Fitting an antibody to arginyl-tRNA synthetase

This site mixes oily side chains with acidic and basic ones, spread over helices, strands and a loop. A binder must cover the nonpolar patches without stripping water from charges that it cannot pair. The target is an arginyl-tRNA synthetase sequence from a Flavobacteriaceae bacterium, possibly one domain of the enzyme, and the binder is an antibody Fv. All structures here are computed, so every effect on binding is a prediction rather than a measurement.

Target: MLRNVSYKNEKQELEINELVGKPFGLFKRIKEGGVGSGKLLITKADKDIENLLILDHNLNYCNIEMRPNGIIVYFRVLLETYAIIIPYYKLVIFKVDAQEYTLNIDQKFVKIKVKGKGNHGFFRRIMEQKAIDYDKYKIN

Starting Fv: VH: EVQLQQSGAELVRPGASVKLSCTASGFPDTFLVIHWVKQRPEQGLEWIGRIYPEIDRTRYAPKFQDKATITADTSSNTAYLQLSSLTSEDTAVYYCTRGDFDKDGTMFYWGQGTTLTVSS VL: DIQMTQTTSSLSASLGDRVTISCRASQDISNNLNWYQQKPDGTVKLLIYYTNNLHSGVPSRFSGSGSGTDYSLTISNLEQEDIATYFCQQNYLYPYTFGGGTKLEIK

Backbone model:
Amino acid sequence: MLRNVSYKNEKQELEINELVGKPFGLFKRIKEGGVGSGKLLITKADKDIENLLILDHNLNYCNIEMRPNGIIVYFRVLLETYAIIIPYYKLVIFKVDAQEYTLNIDQKFVKIKVKGKGNHGFFRRIMEQKAIDYDKYKIN
Amino acid sequence: EVQLQQSGAELVRPGASVKLSCTASGFPDTFLVIHWVKQRPEQGLEWIGRIYPEIDRTRYAPKFQDKATITADTSSNTAYLQLSSLTSEDTAVYYCTRGDFDKDGTMFYWGQGTTLTVSS
Amino acid sequence: DIQMTQTTSSLSASLGDRVTISCRASQDISNNLNWYQQKPDGTVKLLIYYTNNLHSGVPSRFSGSGSGTDYSLTISNLEQEDIATYFCQQNYLYPYTFGGGTKLEIK
Repeated sequence: MLRNVSYKNEKQELEINELVGKPFGLFKRIKEGGVGSGKLLITKADKDIENLLILDHNLNYCNIEMRPNGIIVYFRVLLETYAIIIPYYKLVIFKVDAQEYTLNIDQKFVKIKVKGKGNHGFFRRIMEQKAIDYDKYKIN
Repeated sequence: EVQLQQSGAELVRPGASVKLSCTASGFPDTFLVIHWVKQRPEQGLEWIGRIYPEIDRTRYAPKFQDKATITADTSSNTAYLQLSSLTSEDTAVYYCTRGDFDKDGTMFYWGQGTTLTVSS
Repeated sequence: DIQMTQTTSSLSASLGDRVTISCRASQDISNNLNWYQQKPDGTVKLLIYYTNNLHSGVPSRFSGSGSGTDYSLTISNLEQEDIATYFCQQNYLYPYTFGGGTKLEIK
């Protein structure tokens, strides 16, 4: 789900929370090395995301927020902030090489270049949350 | 090309422990899942458990919870199955298998199997 | 645990025949059903995943169908290389479980 999140919108916030869960509490954010990534580079994406990215001549950086039931990929286009909201059950992660990941959402994708152990560690934590979420559907 | 190479046949005494290995080769497009499967002679297949090596997260069938320990070493692309307190019931062929993280429980590739014989 | 039942333990057929192997789950598994082939030498390969998706490199004479609790594997135009034991497997709930197998022999 791609949304412009530049402006506060309570209906949109509820929609996001239904898809990926509410934000983690402050204690979890501090204790577990945060629930947000550092700065990441988008190298390629599907057409609707690419059409936004080409409007900004700066490098296409993003940040990822972990939620209980999914992730949110934030990126800026000029003065506006966009979000890609991805529930774990729709998320497929490909490790293309040592420093690049592809996030698939149904039939759409975003390729992200990842530098540094901290950001690679963040992706491992995404995998852990996805595994926890997935297991809920396999136990009952 | 994905290949799974398992360690050689083992002959062990009752009460001992054994550690079987499975080395994966080939570049995966996705994060991997390694399953272990038991087959006794003239019998069906039993799922022992699986590991997500990248995050060291395991799941066992209840029958094997106190029998089996699954581990992995991502630096060598090797998964291990340790079986403890061996009895004649543990005499079987053990397969390692590989799947994708997002298609957990589908075993796309199988190793050649390791024969374990528990004999007094 | 979900029990997977293959009521036919062995099956004999002629070259060129069409055979169907049945598999029943003890509860609805929502098409989370895979088929594996084990050759006499012990080699195991995935044939079909998620009821009807043919794995890469598997001949098109293999097909799968079913829903709910009832699933089947169909092999058309039997060939000598199809001598094997065929297992169904559910990946709907832990623990994952297999059917007892159906041994296919060619006359």

Numbering runs sequentially along each chain, not by an antibody scheme. Residues marked VH or VL belong to the binder. Each mutant is made from, and compared with, the best design so far, called the incumbent.

1. What do VH I55L and VL L93V do together? VH Ile55, in CDR-H2, rests on target Met127 and Glu128, and VL Leu93, in CDR-L3, lies against target Lys138 and Asn140. Result: The mutant is far inferior by the score. No reliable binding pose emerges. Both substitutions stay hydrophobic, so shape or reach may matter, though either could be responsible.

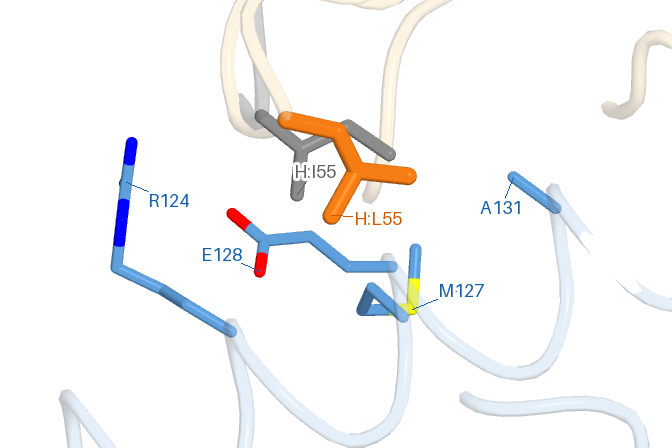
VH I55L laid onto the earlier pose near target Arg124, Met127 and Glu128, with the old side chain gray, the new one orange and target residues blue. Here and below, any dashes link polar atoms that lie close in one sampled model; the discussion ignores those that don't recur across predictions.

2. How does the Fv respond to VH R57L, VH D102F and VL L93K? VH Arg57 touches target Ile132 and forms a salt bridge with Asp135. VH Asp102, in CDR-H3, touches target Val92 and pairs with Lys130, while VL Leu93 meets target Lys138 and Asn140. Result: By the score, this mutant is much inferior. The model cannot place it with confidence. Removing two salt bridges and putting a lysine beside target Lys138 are plausible costs, but they cannot be separated.

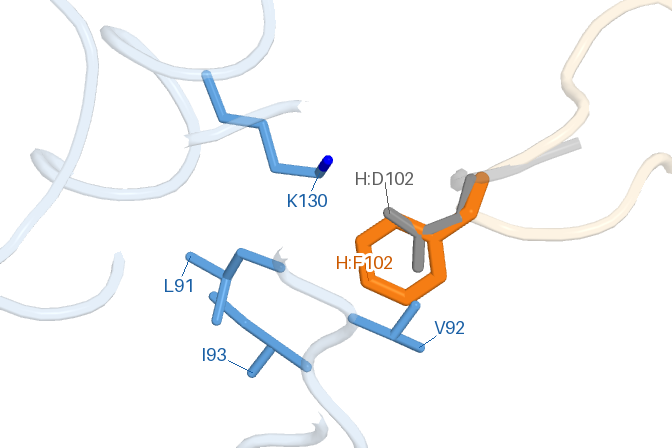
VH D102F laid onto the earlier pose near target Val92, Ile93 and Lys130.

3. What follows from VH D102N, VL Y92K and VL Y96F? VH Asp102 contacts target Val92 and Lys130. VL Tyr92 only brushes target Tyr137 and Lys138, and VL Tyr96 grazes that same lysine. Result: The mutant is superior by the score and becomes the incumbent. VH Asn102 keeps the Val92 contact and trades the salt bridge for a hydrogen bond to the target Ile93 backbone. VL Phe96 packs against target Lys138, while VL Lys92 stays peripheral. An amide can donate a hydrogen bond where a carboxylate cannot, which may suit this strand, but no single substitution can claim the gain.

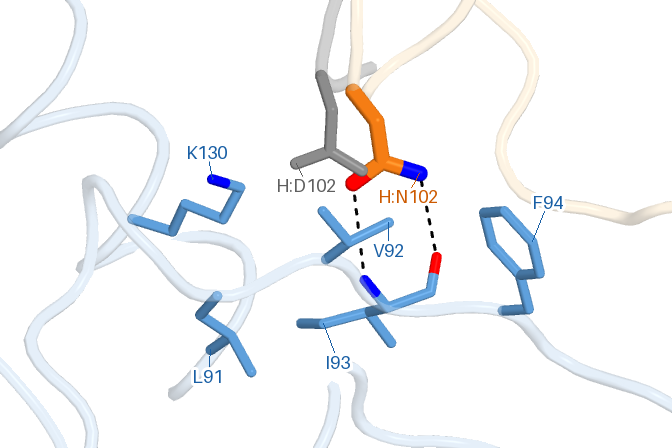
VH D102N with target Val92, Ile93, Phe94 and Lys130.

4. What is the effect of VH I55E with VL L93V? In the incumbent, VH Ile55 lies across target Arg124, Met127 and Glu128, and VL Leu93 meets target Lys138 and Asn140. Result: The score ranks the pair as far inferior. There is no dependable pose. A carboxylate may sit poorly beside target Met127 and Glu128, but VL L93V, shared with mutant 1, is equally suspect.

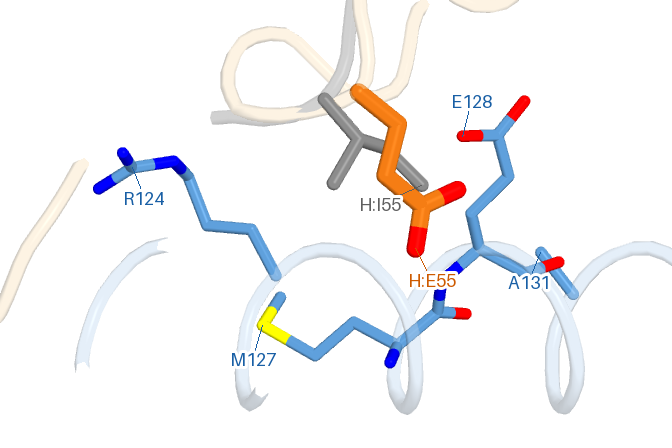
VH I55E laid onto the earlier pose near target Arg124, Met127 and Glu128.

5. What does VH D29Y do alone? VH Asp29, in CDR-H1, makes only glancing contact with target Lys95. Result: This substitution is superior by the score and is carried forward. VH Tyr29 lightly touches target Phe94 and Lys95. A ring may suit this partly aromatic rim better than an acid, although such faint contacts explain little.

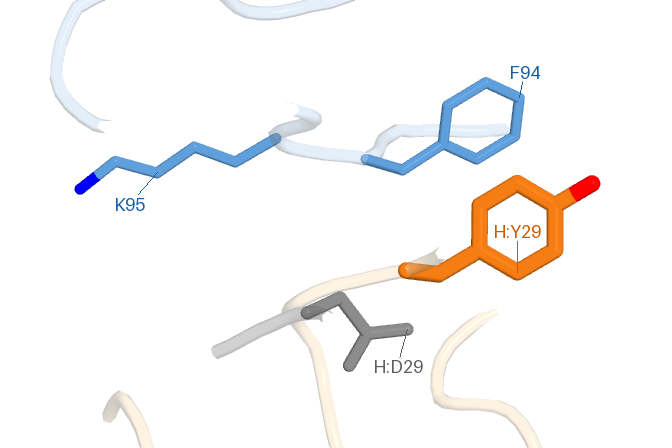
VH D29Y with target Phe94 and Lys95.

6. What happens when VH Y29D and VL K92Y restore two starting residues? VH Tyr29 skims target Phe94 and Lys95, and VL Lys92 skims target Tyr137 and Lys138. Result: The double reversion is inferior by the score. VH Asp29 still grazes the same pair, and VL Tyr92 has no steady contact. VH Thr30 picks up target Phe94 as VH Phe31 loses it, and VH Phe101 leaves target Ile93. This agrees with mutant 5 and hints that VH position 29 influences nearby packing; the share of VL position 92 is unknown.

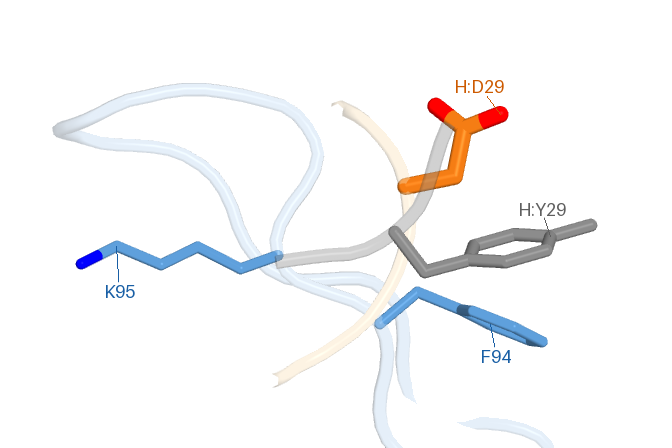
VH Y29D with target Phe94 and Lys95.

7. How do VH Y52W and VH R57Y affect CDR-H2? VH Tyr52 covers target Ala131, and VH Arg57 pairs with target Asp135. Result: By the score, the mutant is inferior to the incumbent. VH Trp52 still covers Ala131, while VH Tyr57 touches both target residues and hydrogen-bonds to Asp135. VH Glu54 gains a backbone hydrogen bond with target Arg124, but VH Asn102 loses its bond to target Ile93. A neutral hydroxyl may be a poor replacement for a charge partner, or the larger tryptophan may shift the fit.

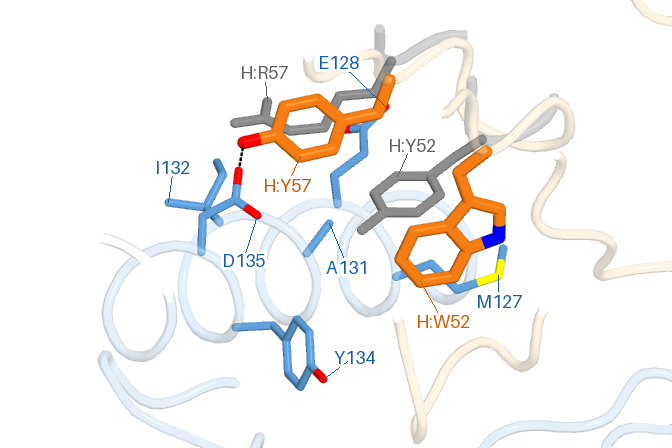
VH R57Y and Y52W with target Ala131, Ile132 and Asp135.

8. What comes of VH T30A, Y52F and I55K? VH Thr30 scarcely reaches target Lys95, VH Tyr52 sits on target Ala131, and VH Ile55 spans target Arg124, Met127 and Glu128. Result: The combination is far inferior by the score. Its placement on the target is uncertain. A lysine near target Arg124 and Met127 could be costly. Every replacement of VH Ile55 so far has lacked a convincing pose, but always alongside other substitutions.

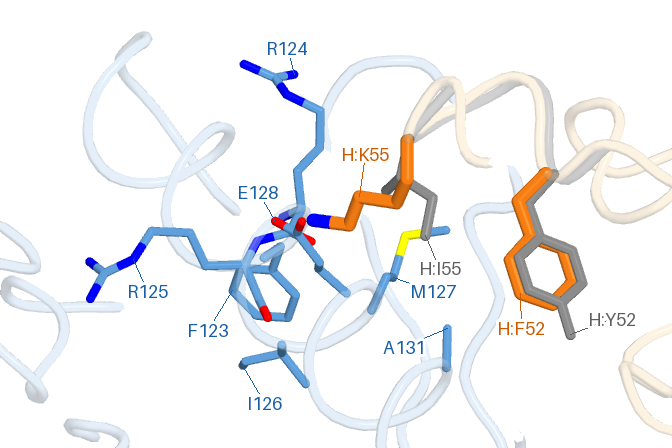
VH I55K and Y52F laid onto the earlier pose near target Arg124, Met127, Glu128 and Ala131.

9. What do two tyrosines, VH K103Y and VL L93Y, change? VH Lys103 has no lasting target contact, and VL Leu93 now rests on target Lys138 alone. Result: The score rates this mutant superior, and it takes over as incumbent. VL Tyr93 packs against target Lys138 and Asn140, and VH Tyr103 just reaches target Val92. A broad ring with a polar tip plausibly suits a lysine's carbon chain and a neighboring amide, though either tyrosine may contribute.

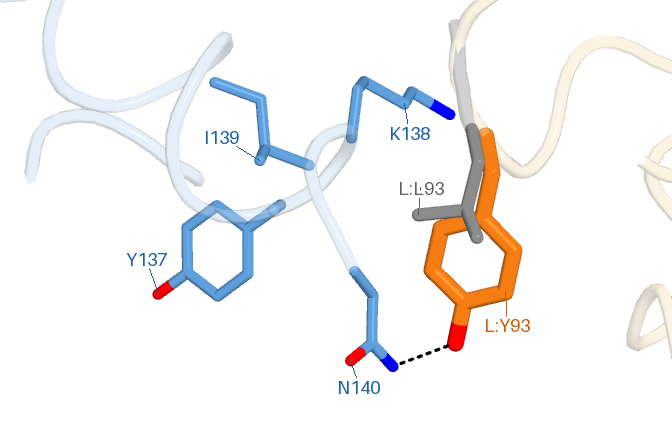
VL L93Y with target Tyr137, Lys138, Ile139 and Asn140.

10. How does VH F101L combine with VL N91D? VH Phe101, in CDR-H3, contacts target Ile93, Met127, Lys130 and Ala131. VL Asn91 makes a backbone hydrogen bond with target Lys138. Result: Together they are far inferior by the score. VL Asp91 keeps the bond, but VH Leu101 misses target Ile93, and VH Phe31 loses both Ile93 and Phe94. Packing on the strand seems to loosen, though this mutant alone cannot assign the cause.

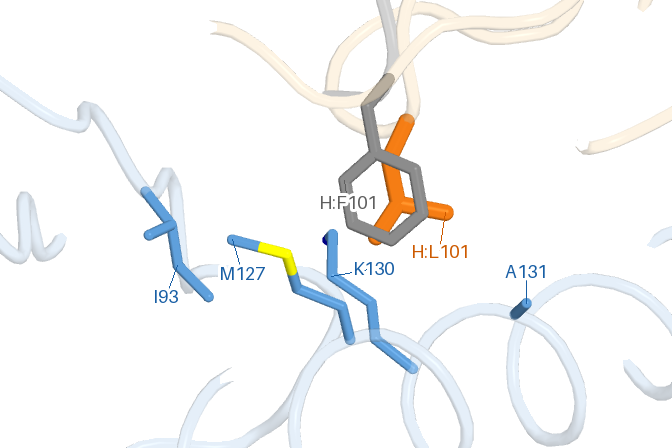
VH F101L with target Ile93, Met127, Lys130 and Ala131.

11. What does VH F101L do by itself? The VH Phe101 ring links target Ile93 on the strand with Met127, Lys130 and Ala131 on the helix. Result: This single substitution is far inferior by the score. Leucine retains only Met127 and Ala131. VH Tyr103 gains target Phe94, but VH Phe31 loses Phe94 and Lys95, and VH Glu54 loses Met127. Leucine is probably too small to span helix and strand.

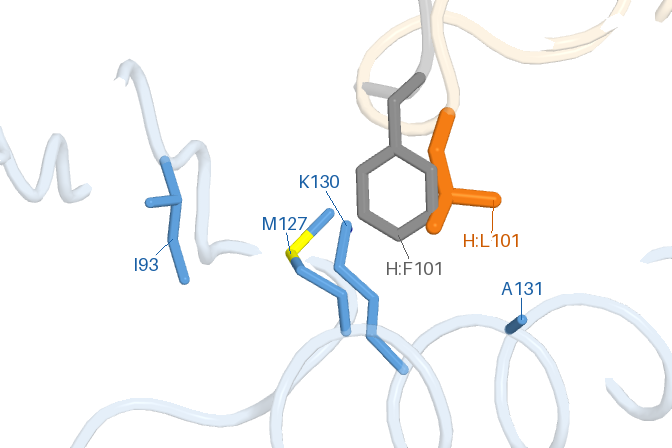
VH F101L with target Ile93, Met127, Lys130 and Ala131.

12. What does VL N91D do by itself? VL Asn91 holds target Lys138 through a backbone hydrogen bond. Result: The score places it as inferior. The bond survives, and target Lys138 even gains a salt bridge with VH Asp104 and packing from VL Phe96, while VH Glu54 leaves target Arg124. These contacts do not account for the decline; the cost of partly burying a new charge is one possibility.

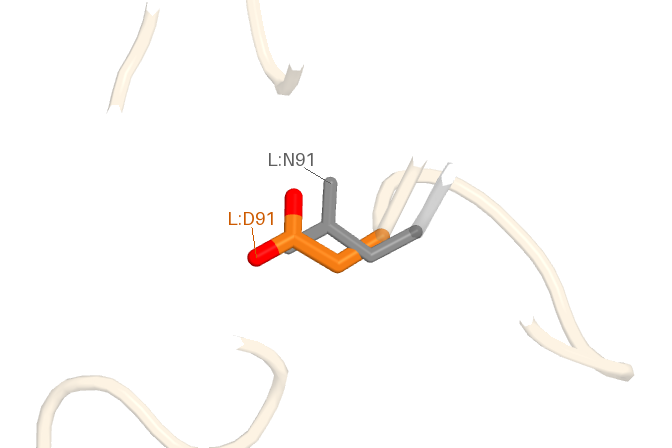
VL N91D, with no target residue close enough to be drawn.

13. What happens when VL H55Q accompanies VH F101L? VL His55, in CDR-L2, makes no stable target contact, while VH Phe101 touches target Ile93, Met127, Lys130 and Ala131. Result: This mutant is much inferior by the score. VL Gln55 also makes no steady contact, and VH Leu101 keeps only Met127 and Ala131. A few contacts form elsewhere, but VH Glu54 and Ile55 both lose target Met127. The missing ring is likely enough to explain the outcome.

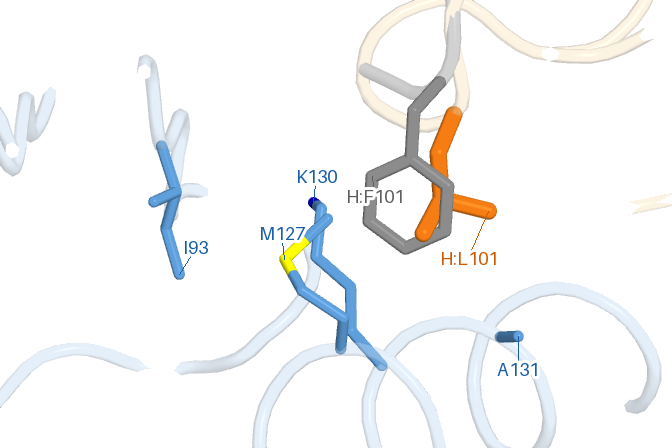
VH F101L with target Ile93, Met127, Lys130 and Ala131.

14. How does the Fv take VH M107R with VL Y93L? VH Met107, in CDR-H3, has no consistent target contact, and VL Tyr93 lies on target Lys138 and Asn140. Result: By the score, the pair is inferior. VH Arg107 also stays clear of the target, and VL Leu93 keeps both contacts and adds Ile139. VH Tyr52 gains a hydrogen bond to target Asp135, but VH Arg59 loses its salt bridge there and VH Ile55 leaves target Met127. Either substitution might be shifting CDR-H2 indirectly.

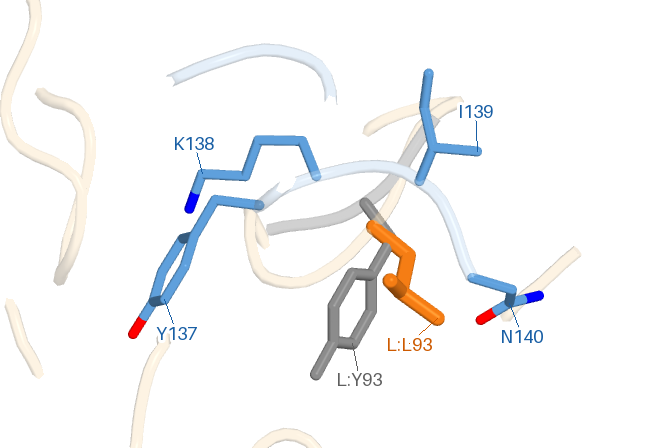
VL Y93L with target Tyr137, Lys138, Ile139 and Asn140.

15. What is the joint effect of VL N91D and VL Y93L? VL Asn91 makes its backbone hydrogen bond with target Lys138, and VL Tyr93 covers that lysine and Asn140. Result: The mutant proves far inferior by the score. Both positions keep their contacts, and VL Phe96 gains target Lys138 as VH Arg57 loses target Ile132. The drop exceeds that of VL N91D alone, suggesting that the tyrosine offers something leucine does not, even with the same neighbors.

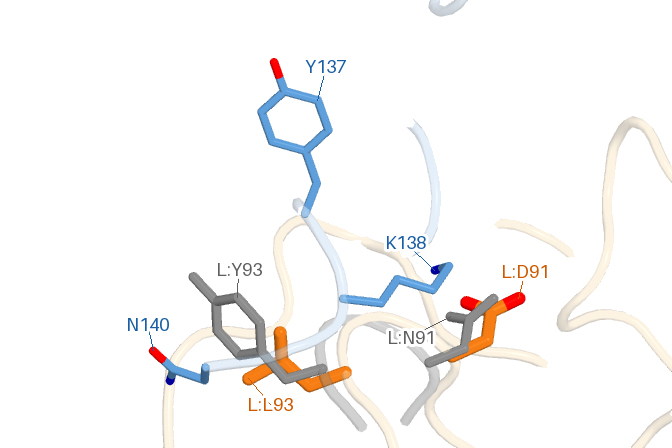
VL Y93L and N91D with target Tyr137, Lys138 and Asn140.

16. How does VH F101L behave with VH M107R? VH Phe101 reaches target Ile93, Met127, Lys130 and Ala131, whereas VH Met107 holds no steady contact. Result: It is inferior by the score, though less so than VH F101L alone. VH Leu101 now touches target Lys130, Ala131 and Tyr134, again missing Ile93. VH Tyr52 bonds to target Asp135, while VH Ile55 loses Arg124 and Met127. VH Arg107 has no stable contact, so any cushioning is presumably indirect.

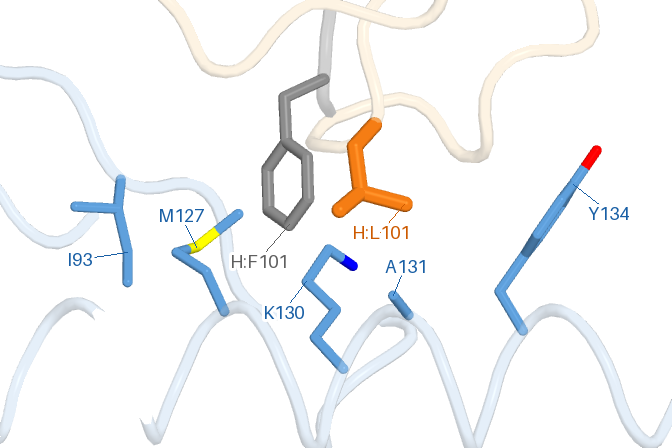
VH F101L with target Ile93, Met127, Lys130, Ala131 and Tyr134.

Mutant 9 is the best design overall, carrying VH D29Y, D102N and K103Y with VL Y92K, L93Y and Y96F. It is far superior to the start by the score, and its predicted interface is moderately confident.

Final Fv: VH: EVQLQQSGAELVRPGASVKLSCTASGFPYTFLVIHWVKQRPEQGLEWIGRIYPEIDRTRYAPKFQDKATITADTSSNTAYLQLSSLTSEDTAVYYCTRGDFNYDGTMFYWGQGTTLTVSS VL: DIQMTQTTSSLSASLGDRVTISCRASQDISNNLNWYQQKPDGTVKLLIYYTNNLHSGVPSRFSGSGSGTDYSLTISNLEQEDIATYFCQQNKYYPFTFGGGTKLEIK

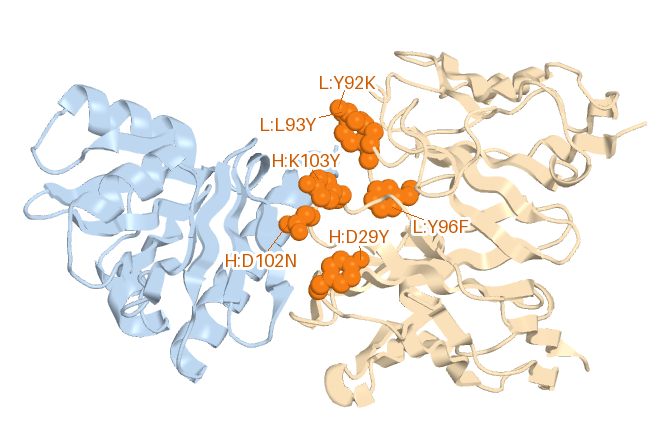
The final complex, with the target pale blue, the binder pale orange and side chains that differ from the start as orange spheres.

The predictions favor aromatic cover where the target's strand meets its helix. VH Phe101 spans target Ile93, Met127, Lys130 and Ala131, and VH Phe31 covers target residues 93 to 95, Tyr101 and Met127. Beside them, tyrosine is preferred to aspartate at VH 29, and VH Asn102 offers an amide to the strand backbone. Along the helix, the best design keeps nonpolar VH Ile55 on target Met127, VH Tyr52 on Ala131 and VH Asp104 against Tyr134. Target Asp135 is met by positive charge from VH Arg50, Arg57 and Arg59. Around target Lys138, the models favor neutral VL Asn91 and the rings of VL Tyr93 and Tyr94.

The clearest substitutions to avoid, each tested alone, are VH F101L and VL N91D. Replacing VH Ile55 or Arg57, or shortening VL 93 to valine, also looks unfavorable in these predictions, although that evidence comes only from combinations.